The target is a nuclear transport factor 2 family protein from an unclassified Arenibacter, possibly a single domain of it.

Target sequence: MKSRVDAFHMADTTLNSDGVVDLLWPEFIMLADGNYIAYDNVREGTKAFMASLESFDSEWKNVRIIPIGNNHAISSFIFTDSLVAKDGTISQSQGPNTFVWEKRDGIWKVIYGDVDHYPME

Starting nanobody, numbered sequentially along the chain: DVQLVESGGGLVQAGGSLRLSCAASGFTISDVYVYWGRQAPGKGREWVSGIGAKTDKPAYASSVKGRFTISRDNAKNTLYLQMNNLKPEDTALYYCVKLPGSGGRISRASFFSRYWGQGTQVTVSS

This is the structural model for those sequences.
């Protein structure tokens, strides 16, 4: 389970949009900054986001993984994101992230996410 | 009301050129991140080219760099895409995309709530 959380972080910071999407079950729903976002929009939005970037640095602090029976787990952390777009735009944000993971046929993927982004102090 | 109206598409032979326009209304095009995307038949949406709201610097996907040129006319509130040396793989519905918010800022979440127009079709024959 920790290795899948680490794989998600690696896919993010290497701008591997296919790697991120491969960590999601097709039923995935994300509550992002107060809005429910369906799997298709997360998939296509992640691809566009990463295509627009030169670099994406994300630090995850206070990572917690809480098993819930044999086939589910919760991961939570506080992220700090720094990005540089290909057009020179620089943006920074931080916030909480929670994922709910489900194991199907021995494979762990995310079924639900909750994330908020707020500016750095 | 936010509107993005794309135009300038058409049928063109390989090696040809087209100039696309995206007329924006309901917001100031220089205040937000706006970019060109495309969707080929049966494919997902692809980021093609953007221009920094504050930097005025263009950026391109590797597949179009050197052939496409993005520009913005703030007085006309319009985004342009000059497409040269067109290839059959450039065949797609081209649309401009507005991110939410202001100040030209980008976040992962801003790409989940994108607004885009109806698009303009570009068909490149071999």
């Amino acid at each position: 389970m920790k290795s899948r959380v680490d794989a998600f972080h690696m896919a993010d910071t290497t701008l591997n949009s296919d790697g991120v999407v491969d960590l999601l079950w097709p039923e995935f729903i994300m509550l992002a900054d107060g809005n429910y976002i369906a799997y298709d929009n997360v998939r296509e939005g992640t691809k566009a986001f990463m295509a627009s970037l030169e670099s994406f640095d994300s630090e995850w602090k206070n990572v917690r993984i809480i098993p819930i029976g044999n086939n589910h787990a919760i991961s939570s952390f506080i992220f700090t994101d720094s990005l540089v777009a290909k057009d020179g735009t620089i943006s920074q944000s931080q916030g909480p992230n929670t994922f709910v993971w489900e194991k199907r046929d021995g494979i762990w993927k995310v079924i639900y996410g909750d994330v908020d982004h707020y500016p750095m102090e | 009301d936010v509107q993005l109206v794309e135009s300038g598409g058409g049928l063109v032979q390989a090696g040809g050129s087209l100039r696309l326009s995206c007329a924006a209304s309901g917001f100031t095009i220089s205040d937000v991140y706006v970019y060109w995307g495309r969707q080929a038949p049966g494919k997902g949406r692809e980021w093609v080219s953007g221009i920094g709201a504050k930097t005025d610097k263009p950026a391109y996907a590797s597949s179009v760099k050197g052939r496409f040129t993005i520009s913005r006319d703030n007085a006309k509130n319009t985004l342009y895409l000059q497409m040269n040396n067109l290839k059959p793989e450039d065949t797609a519905l081209y649309y401009c995309v507005k991110l939410p918010g202001s100040g030209g800022r980008i976040s992962r979440a801003s790409f989940f709530s994108r607004y885009w127009g109806q698009g303009t079709q570009v068909t490149v024959s071999s």

Every structure and every effect on binding described here is a computed prediction, not a measurement.

The first round makes G52A/S113L/R114A in the starting nanobody. G52, in CDR2, only grazes the target's D87 and T89. In CDR3, S113 lies lightly against the target's N35 and I37, and R114 brushes its N41, E44, G45 and A48. On the prediction, G52A/S113L/R114A is likely an improvement, and this variant becomes the reference, the design on which further changes are made.

L113 now packs against N35 and I37, A52 rests on D87, and A114 makes no lasting contact. The binder's Y33 and T55 lose their hydrogen bonds to D87, and T55 leaves the target's G88. Firmer packing may outweigh these losses, since leucine can cover an exposed isoleucine as serine cannot, but the three changes share the credit.

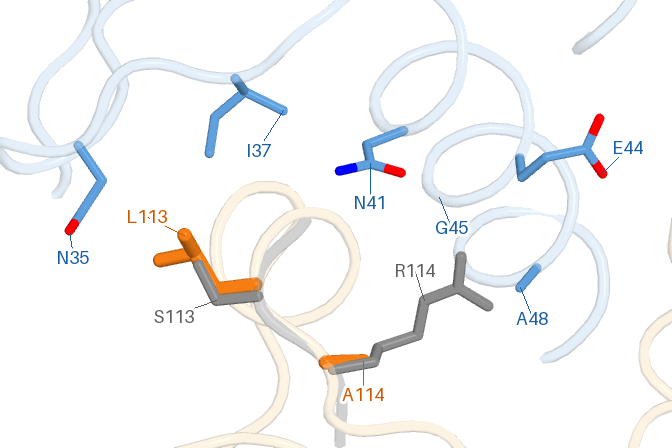
S113L and R114A near the target's N35, I37, N41, E44, G45 and A48, with old side chains in gray, new ones in orange and target residues in blue. Dashes in these pictures mark polar contacts in a single prediction; some don't hold up in repeat predictions, and the text doesn't count them.

Round two tries R105M/F111L/L113G, all in CDR3. R105 rests on the target's P119, F111 lies across G45, A48 and F49 of a target helix, and L113 covers N35 and I37. The variant is predicted to lose much of its affinity, and the reference stays.

No reliable binding pose emerges, so the new contacts are unknown. Glycine removes the side chain at 113, and leucine replaces the broad ring at 111 with a smaller, branched group. Either could leave nonpolar target surface uncovered.

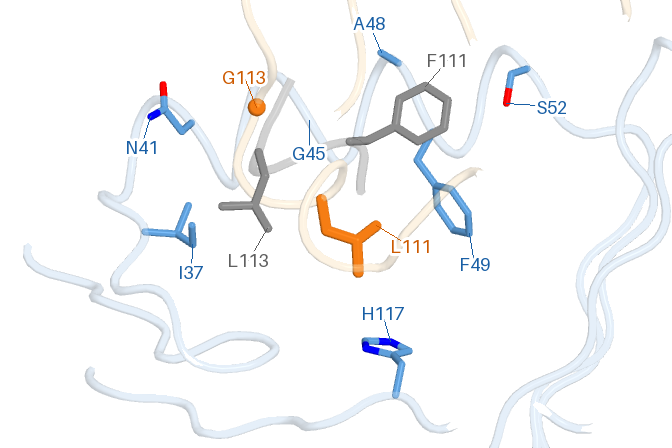
F111L and L113G, laid onto the earlier design's pose, with the target's I37, N41, G45, A48, F49, S52 and H117.

Round three is R108I/F111T/F112I. In CDR3, R108 forms a salt bridge with the target's D12 and leans on F49. F111 sits on the helix, and F112 packs among the target's M30, I37, V42 and G45. With R108I/F111T/F112I, predicted binding weakens sharply, and the changes are dropped.

Again the complex cannot be modelled with confidence. Isoleucine cannot pair with an aspartate, and the short, β-branched residues at 111 and 112 probably lack the reach of the rings they replace. The damage cannot be divided among the three.

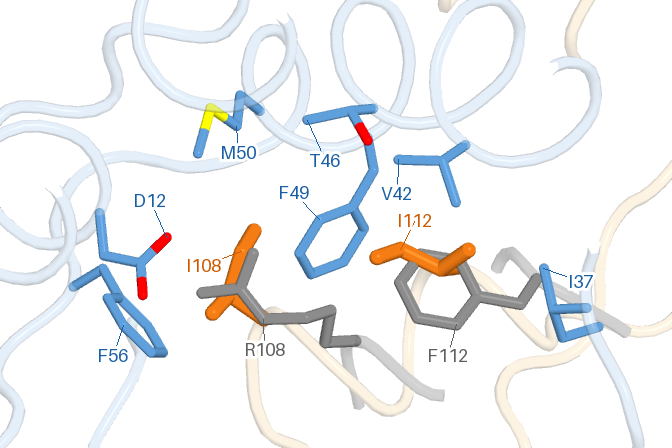
R108I and F112I with the target's D12, I37, V42, T46, F49, M50 and F56.

Round four combines Y35E/P58E/F111V. Y35, in CDR1, just reaches the target's A48, and P58, in CDR2, just reaches D87. F111 covers G45, A48 and F49. With Y35E/P58E/F111V installed, the nanobody is expected to prove a far inferior binder, so the reference stands.

There is no dependable pose to inspect. Valine is hydrophobic but may be too small to span the helix face. The glutamates are also suspects, as one puts a charge near nonpolar A48 and the other near acidic D87.

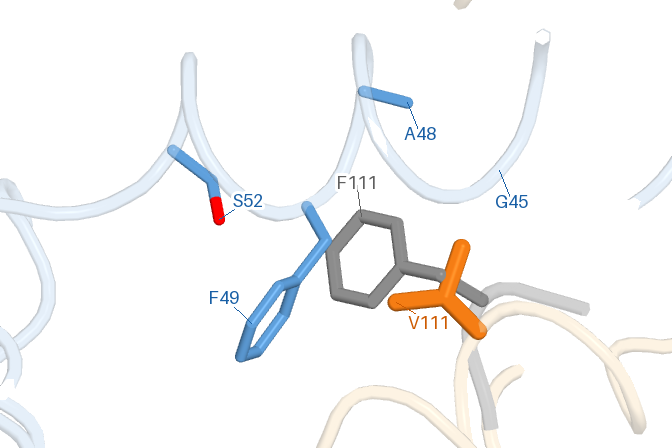
F111V with the target's G45, A48, F49 and S52.

Round five makes F112Y/L113I. F112 occupies the pocket formed by the target's M30, I37, V42 and G45, while L113 lies on N35 and I37. The computed effect of F112Y/L113I on binding is about neutral, and the pair is not adopted.

Y112 keeps the phenylalanine's contacts and adds a hydrogen bond to the target's T46, and I113 touches the same residues as leucine. The pocket seems to accept an aromatic ring bearing a polar group. A new hydrogen bond need not bring a gain, however, because both partners must give up water to form it.

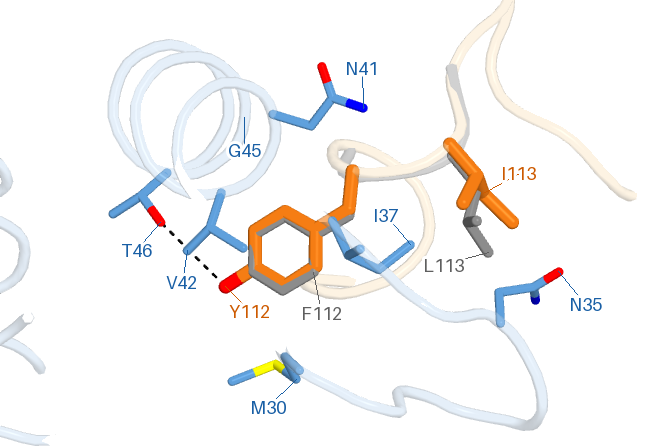
F112Y and L113I with the target's M30, N35, I37, N41, V42, G45 and T46.

Round six tests G104D/R105T/S107T in CDR3. G104 skims the target's T89, R105 rests on P119, and S107 makes only slight contact with F49. G104D/R105T/S107T is likely a wash for predicted binding, leaving the reference in place.

D104 packs on T89 and forms a backbone hydrogen bond with the target's S91, and T107 meets the target's H117. Meanwhile, T105 gives up P119 and only grazes S91, and the binder's I106 loses its packing on T89. The gains and losses may simply cancel.

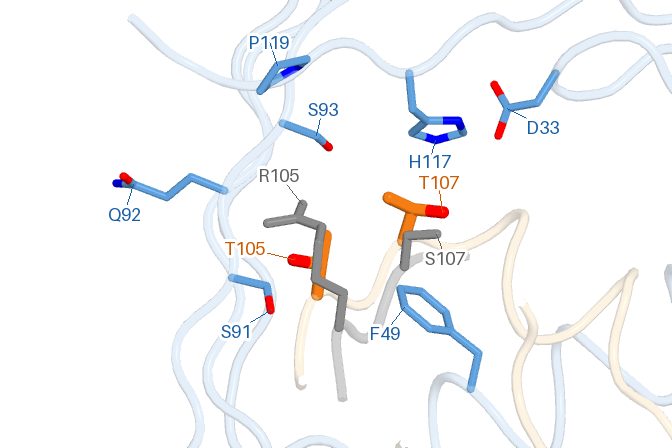
S107T and R105T with the target's D33, F49, S91, Q92, S93, H117 and P119.

Round seven pairs G104L/L113I. G104 is in marginal contact with the target's T89, and L113 packs on N35 and I37. The G104L/L113I variant is expected to lose affinity for the target and is set aside.

L104 makes no more of T89 than glycine does. I113 keeps N35 but loses I37, although the binder's S107 picks up the target's H117. Since L113I is tolerated alongside F112Y, its effect may depend on its neighbor, or the cost may come from a greasy side chain at 104 that finds little to pack against.

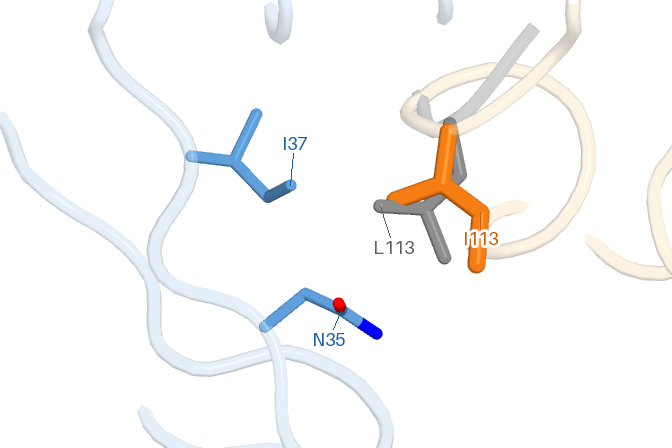
L113I with the target's N35 and I37.

Round eight introduces Y35V/F111G. Y35 lightly touches the target's A48, and F111 spreads over G45, A48 and F49. With Y35V/F111G, modelled binding weakens greatly, and neither change is kept.

The variant finds no convincing pose. A glycine and an alanine leave a flat stretch on the target helix that suits an aromatic ring, and glycine at binder position 111 offers nothing to lay there. Shrinking Y35 beside the same patch may add to the loss.

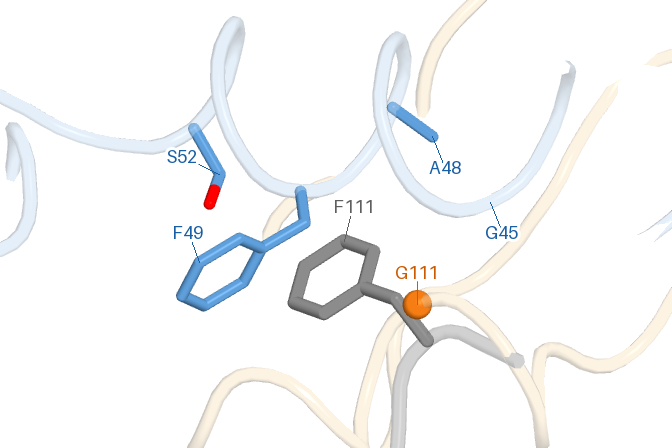
F111G with the target's G45, A48, F49 and S52.

Round nine is A59L/R105S/F112I. A59, in CDR2, sits against the target's K86 and D87, R105 touches P119, and F112 fills the pocket by M30, I37, V42 and G45. With A59L/R105S/F112I installed, the nanobody is predicted to be a much poorer binder, and the reference is unchanged.

The placement on the target is too uncertain to yield contacts, even though F111 is intact. R105 gives way to threonine in round six without a net loss, so suspicion falls more on isoleucine underfilling the pocket, or on leucine crowding the target's loop.

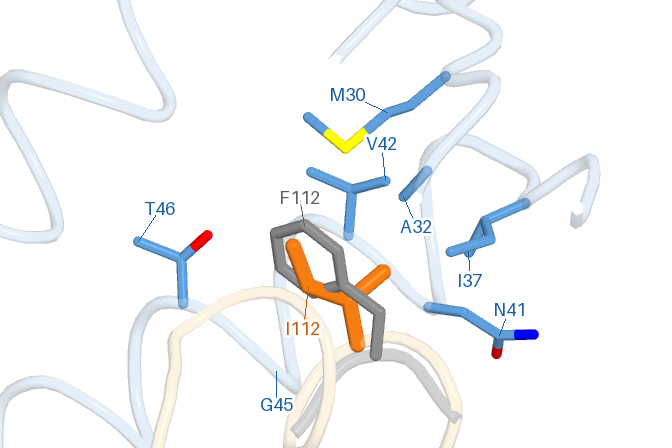
F112I with the target's M30, A32, I37, N41, V42, G45 and T46.

Round ten turns to CDR2 with A52P/P58Q. A52 packs on the target's D87, which P58 only brushes. The predicted effect of A52P/P58Q on binding is essentially neutral, so the reference is retained.

P52 still packs on D87, and Q58 stays at the margin. Neither gains a partner, which suggests that this edge of the interface has some tolerance for substitution.

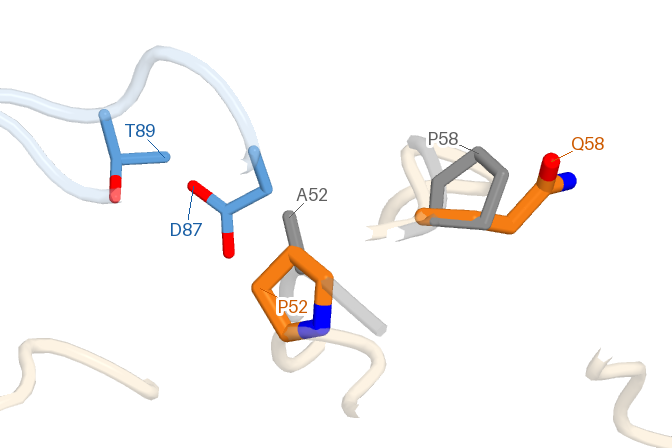
A52P and P58Q with the target's D87 and T89.

Round eleven makes F111S/L113H. F111 covers the target's G45, A48 and F49, and L113 covers N35 and I37. F111S/L113H is likely a large setback for predicted binding and is not carried forward.

S111 retains only F49, and H113 has no stable contact. Elsewhere, the binder's I106 leaves F49 and T89, and its R45 loses a backbone hydrogen bond to E44. The binder's L99, S107 and R108 pick up the target's F49, H117 and F56, respectively. The interface appears to rearrange without making up for the two hydrophobic side chains it has lost.

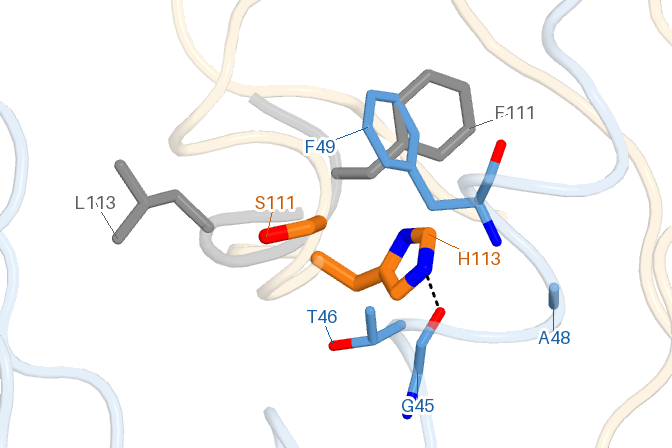
F111S and L113H, with the old binder laid onto the new pose, beside the target's G45, T46, A48 and F49.

Round twelve tries K57P/F111L. K57, in CDR2, has only a glancing contact with the target's D87, while F111 packs on G45, A48 and F49. The K57P/F111L variant is computed to lose a great deal of affinity, and it is discarded.

No trustworthy pose results. Proline could distort CDR2, but F111L is shared with round two and this time L113 is intact, which strengthens the inference that leucine is a poor stand-in for the ring.

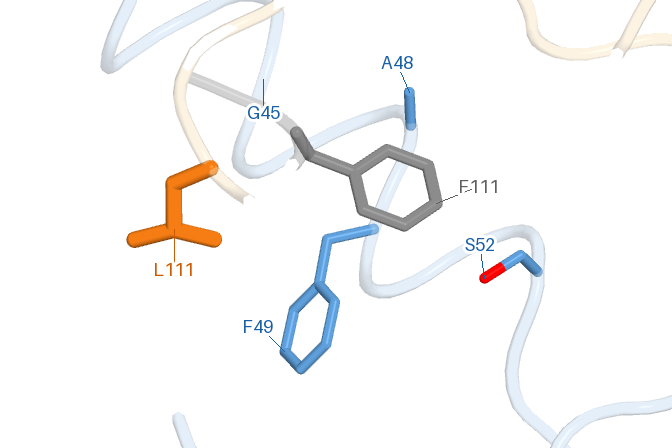
F111L, laid onto the earlier design's pose, with the target's G45, A48, F49 and S52.

Round thirteen combines S107T/F112W. S107 grazes the target's F49, and F112 packs on M30, I37, V42 and G45. With S107T/F112W, predicted binding improves, and the variant becomes the new reference.

W112 keeps those pocket contacts, extends to the target's A32 and forms a hydrogen bond with T46, while T107 packs on H117. The larger indole plausibly fills the pocket better while offering an NH to a polar partner. S107T and a hydrogen bond to T46 have each appeared in neutral rounds, which points toward the extra bulk, though F112W is not tested alone.

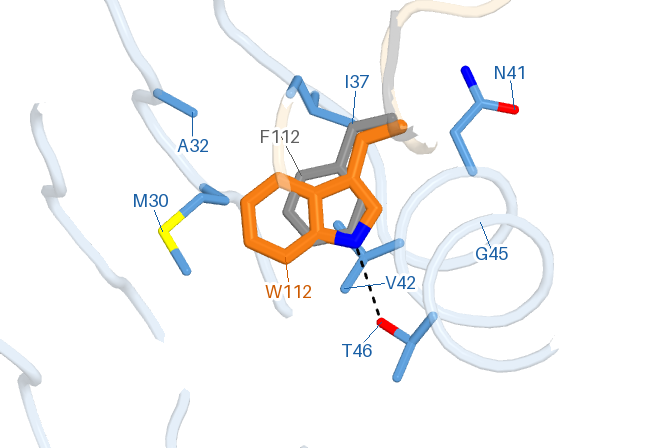
F112W with the target's M30, A32, I37, N41, V42, G45 and T46.

Round fourteen applies P58V/R108Y/F111L. P58 skims the target's D87, and R108 pairs with D12 and leans on F49. In this reference, F111 touches the target's S52 as well as G45, A48 and F49. With P58V/R108Y/F111L installed, the nanobody is expected to be a markedly inferior binder, and the reference holds.

V58 remains peripheral. Y108 trades the salt bridge for a hydrogen bond to D12 and packs on D12, T46, F49, M50 and F56, and the binder's R105 gains the target's P119. L111 keeps G45, A48 and F49 but loses S52, and the binder's Y35 and W47 both lose their packing on A48. The lost charge pair and looser cover of the helix may outweigh the tyrosine's wider contacts.

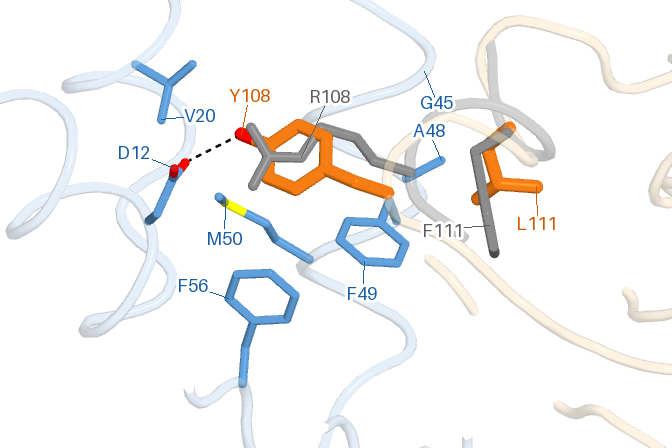
R108Y and F111L with the target's D12, V20, G45, A48, F49, M50 and F56.

Round fifteen makes L99V/G104D in CDR3. L99 has no persistent contact with the target, and G104 only skims its T89. The computed effect of L99V/G104D on binding is favorable, and this variant takes over as the reference.

V99 also stays clear of the target, and D104 only brushes T89, I90 and S91. These contacts do not explain the gain. An effect on the shape of CDR3 is possible, but neither change can be credited alone.

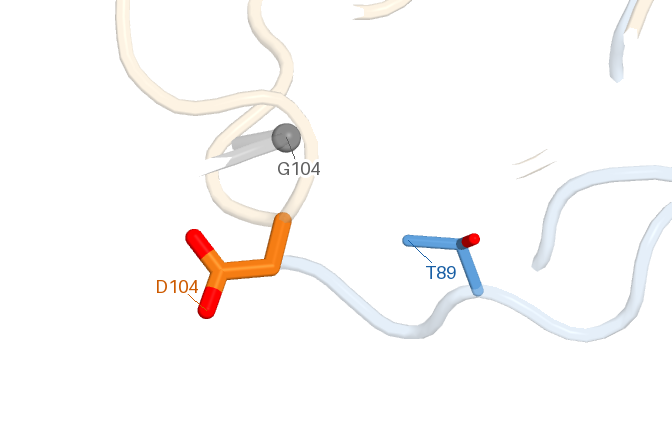
G104D with the target's T89.

This is the best design of the run. It carries G52A/L99V/G104D/S107T/F112W/S113L/R114A, has a confidently modelled interface, and is predicted to bind far better than the starting nanobody.

Final sequence: DVQLVESGGGLVQAGGSLRLSCAASGFTISDVYVYWGRQAPGKGREWVSGIAAKTDKPAYASSVKGRFTISRDNAKNTLYLQMNNLKPEDTALYYCVKVPGSGDRITRASFWLAYWGQGTQVTVSS

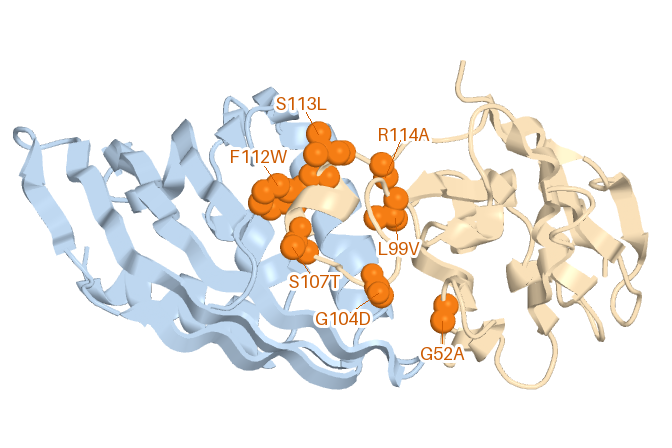
The whole final complex, with the target in pale blue, the binder in pale orange and the side chains that differ from the start as orange spheres.

Against this target, the predictions favor a CDR3 built around neighboring aromatic residues. Binder position 111 is best left as phenylalanine, lying over the target's G45, A48 and F49: every variant that replaces it fares far worse, though each also carries other changes. Position 112 favors a large ring in the pocket of M30, A32, I37, V42 and G45, with tryptophan also forming hydrogen bonds to T46 and the V42 backbone in the final model. Leucine at 113 covers N35 and I37, and arginine at 108 pairs with D12 while packing on F49 and F56.

Around this core, the binder's I106 packs on the target's F49 and L83 and forms a backbone hydrogen bond with S91, and T107 meets H117. The binder's Y35 and W47 help cover A48, with W47 also reaching A51, S52 and K86. Its R45 and W116 lie against E44, and its alanines at 52 and 59 fit against the loop bearing D87.

The predictions argue against smaller or nonaromatic residues at 111 and 112 and, less firmly, against glycine or histidine at 113, leucine at 104 and giving up the charge at 108. They leave more freedom at 52, 58 and 105, and they favor preserving the fit of the aromatic core over adding contacts at its expense.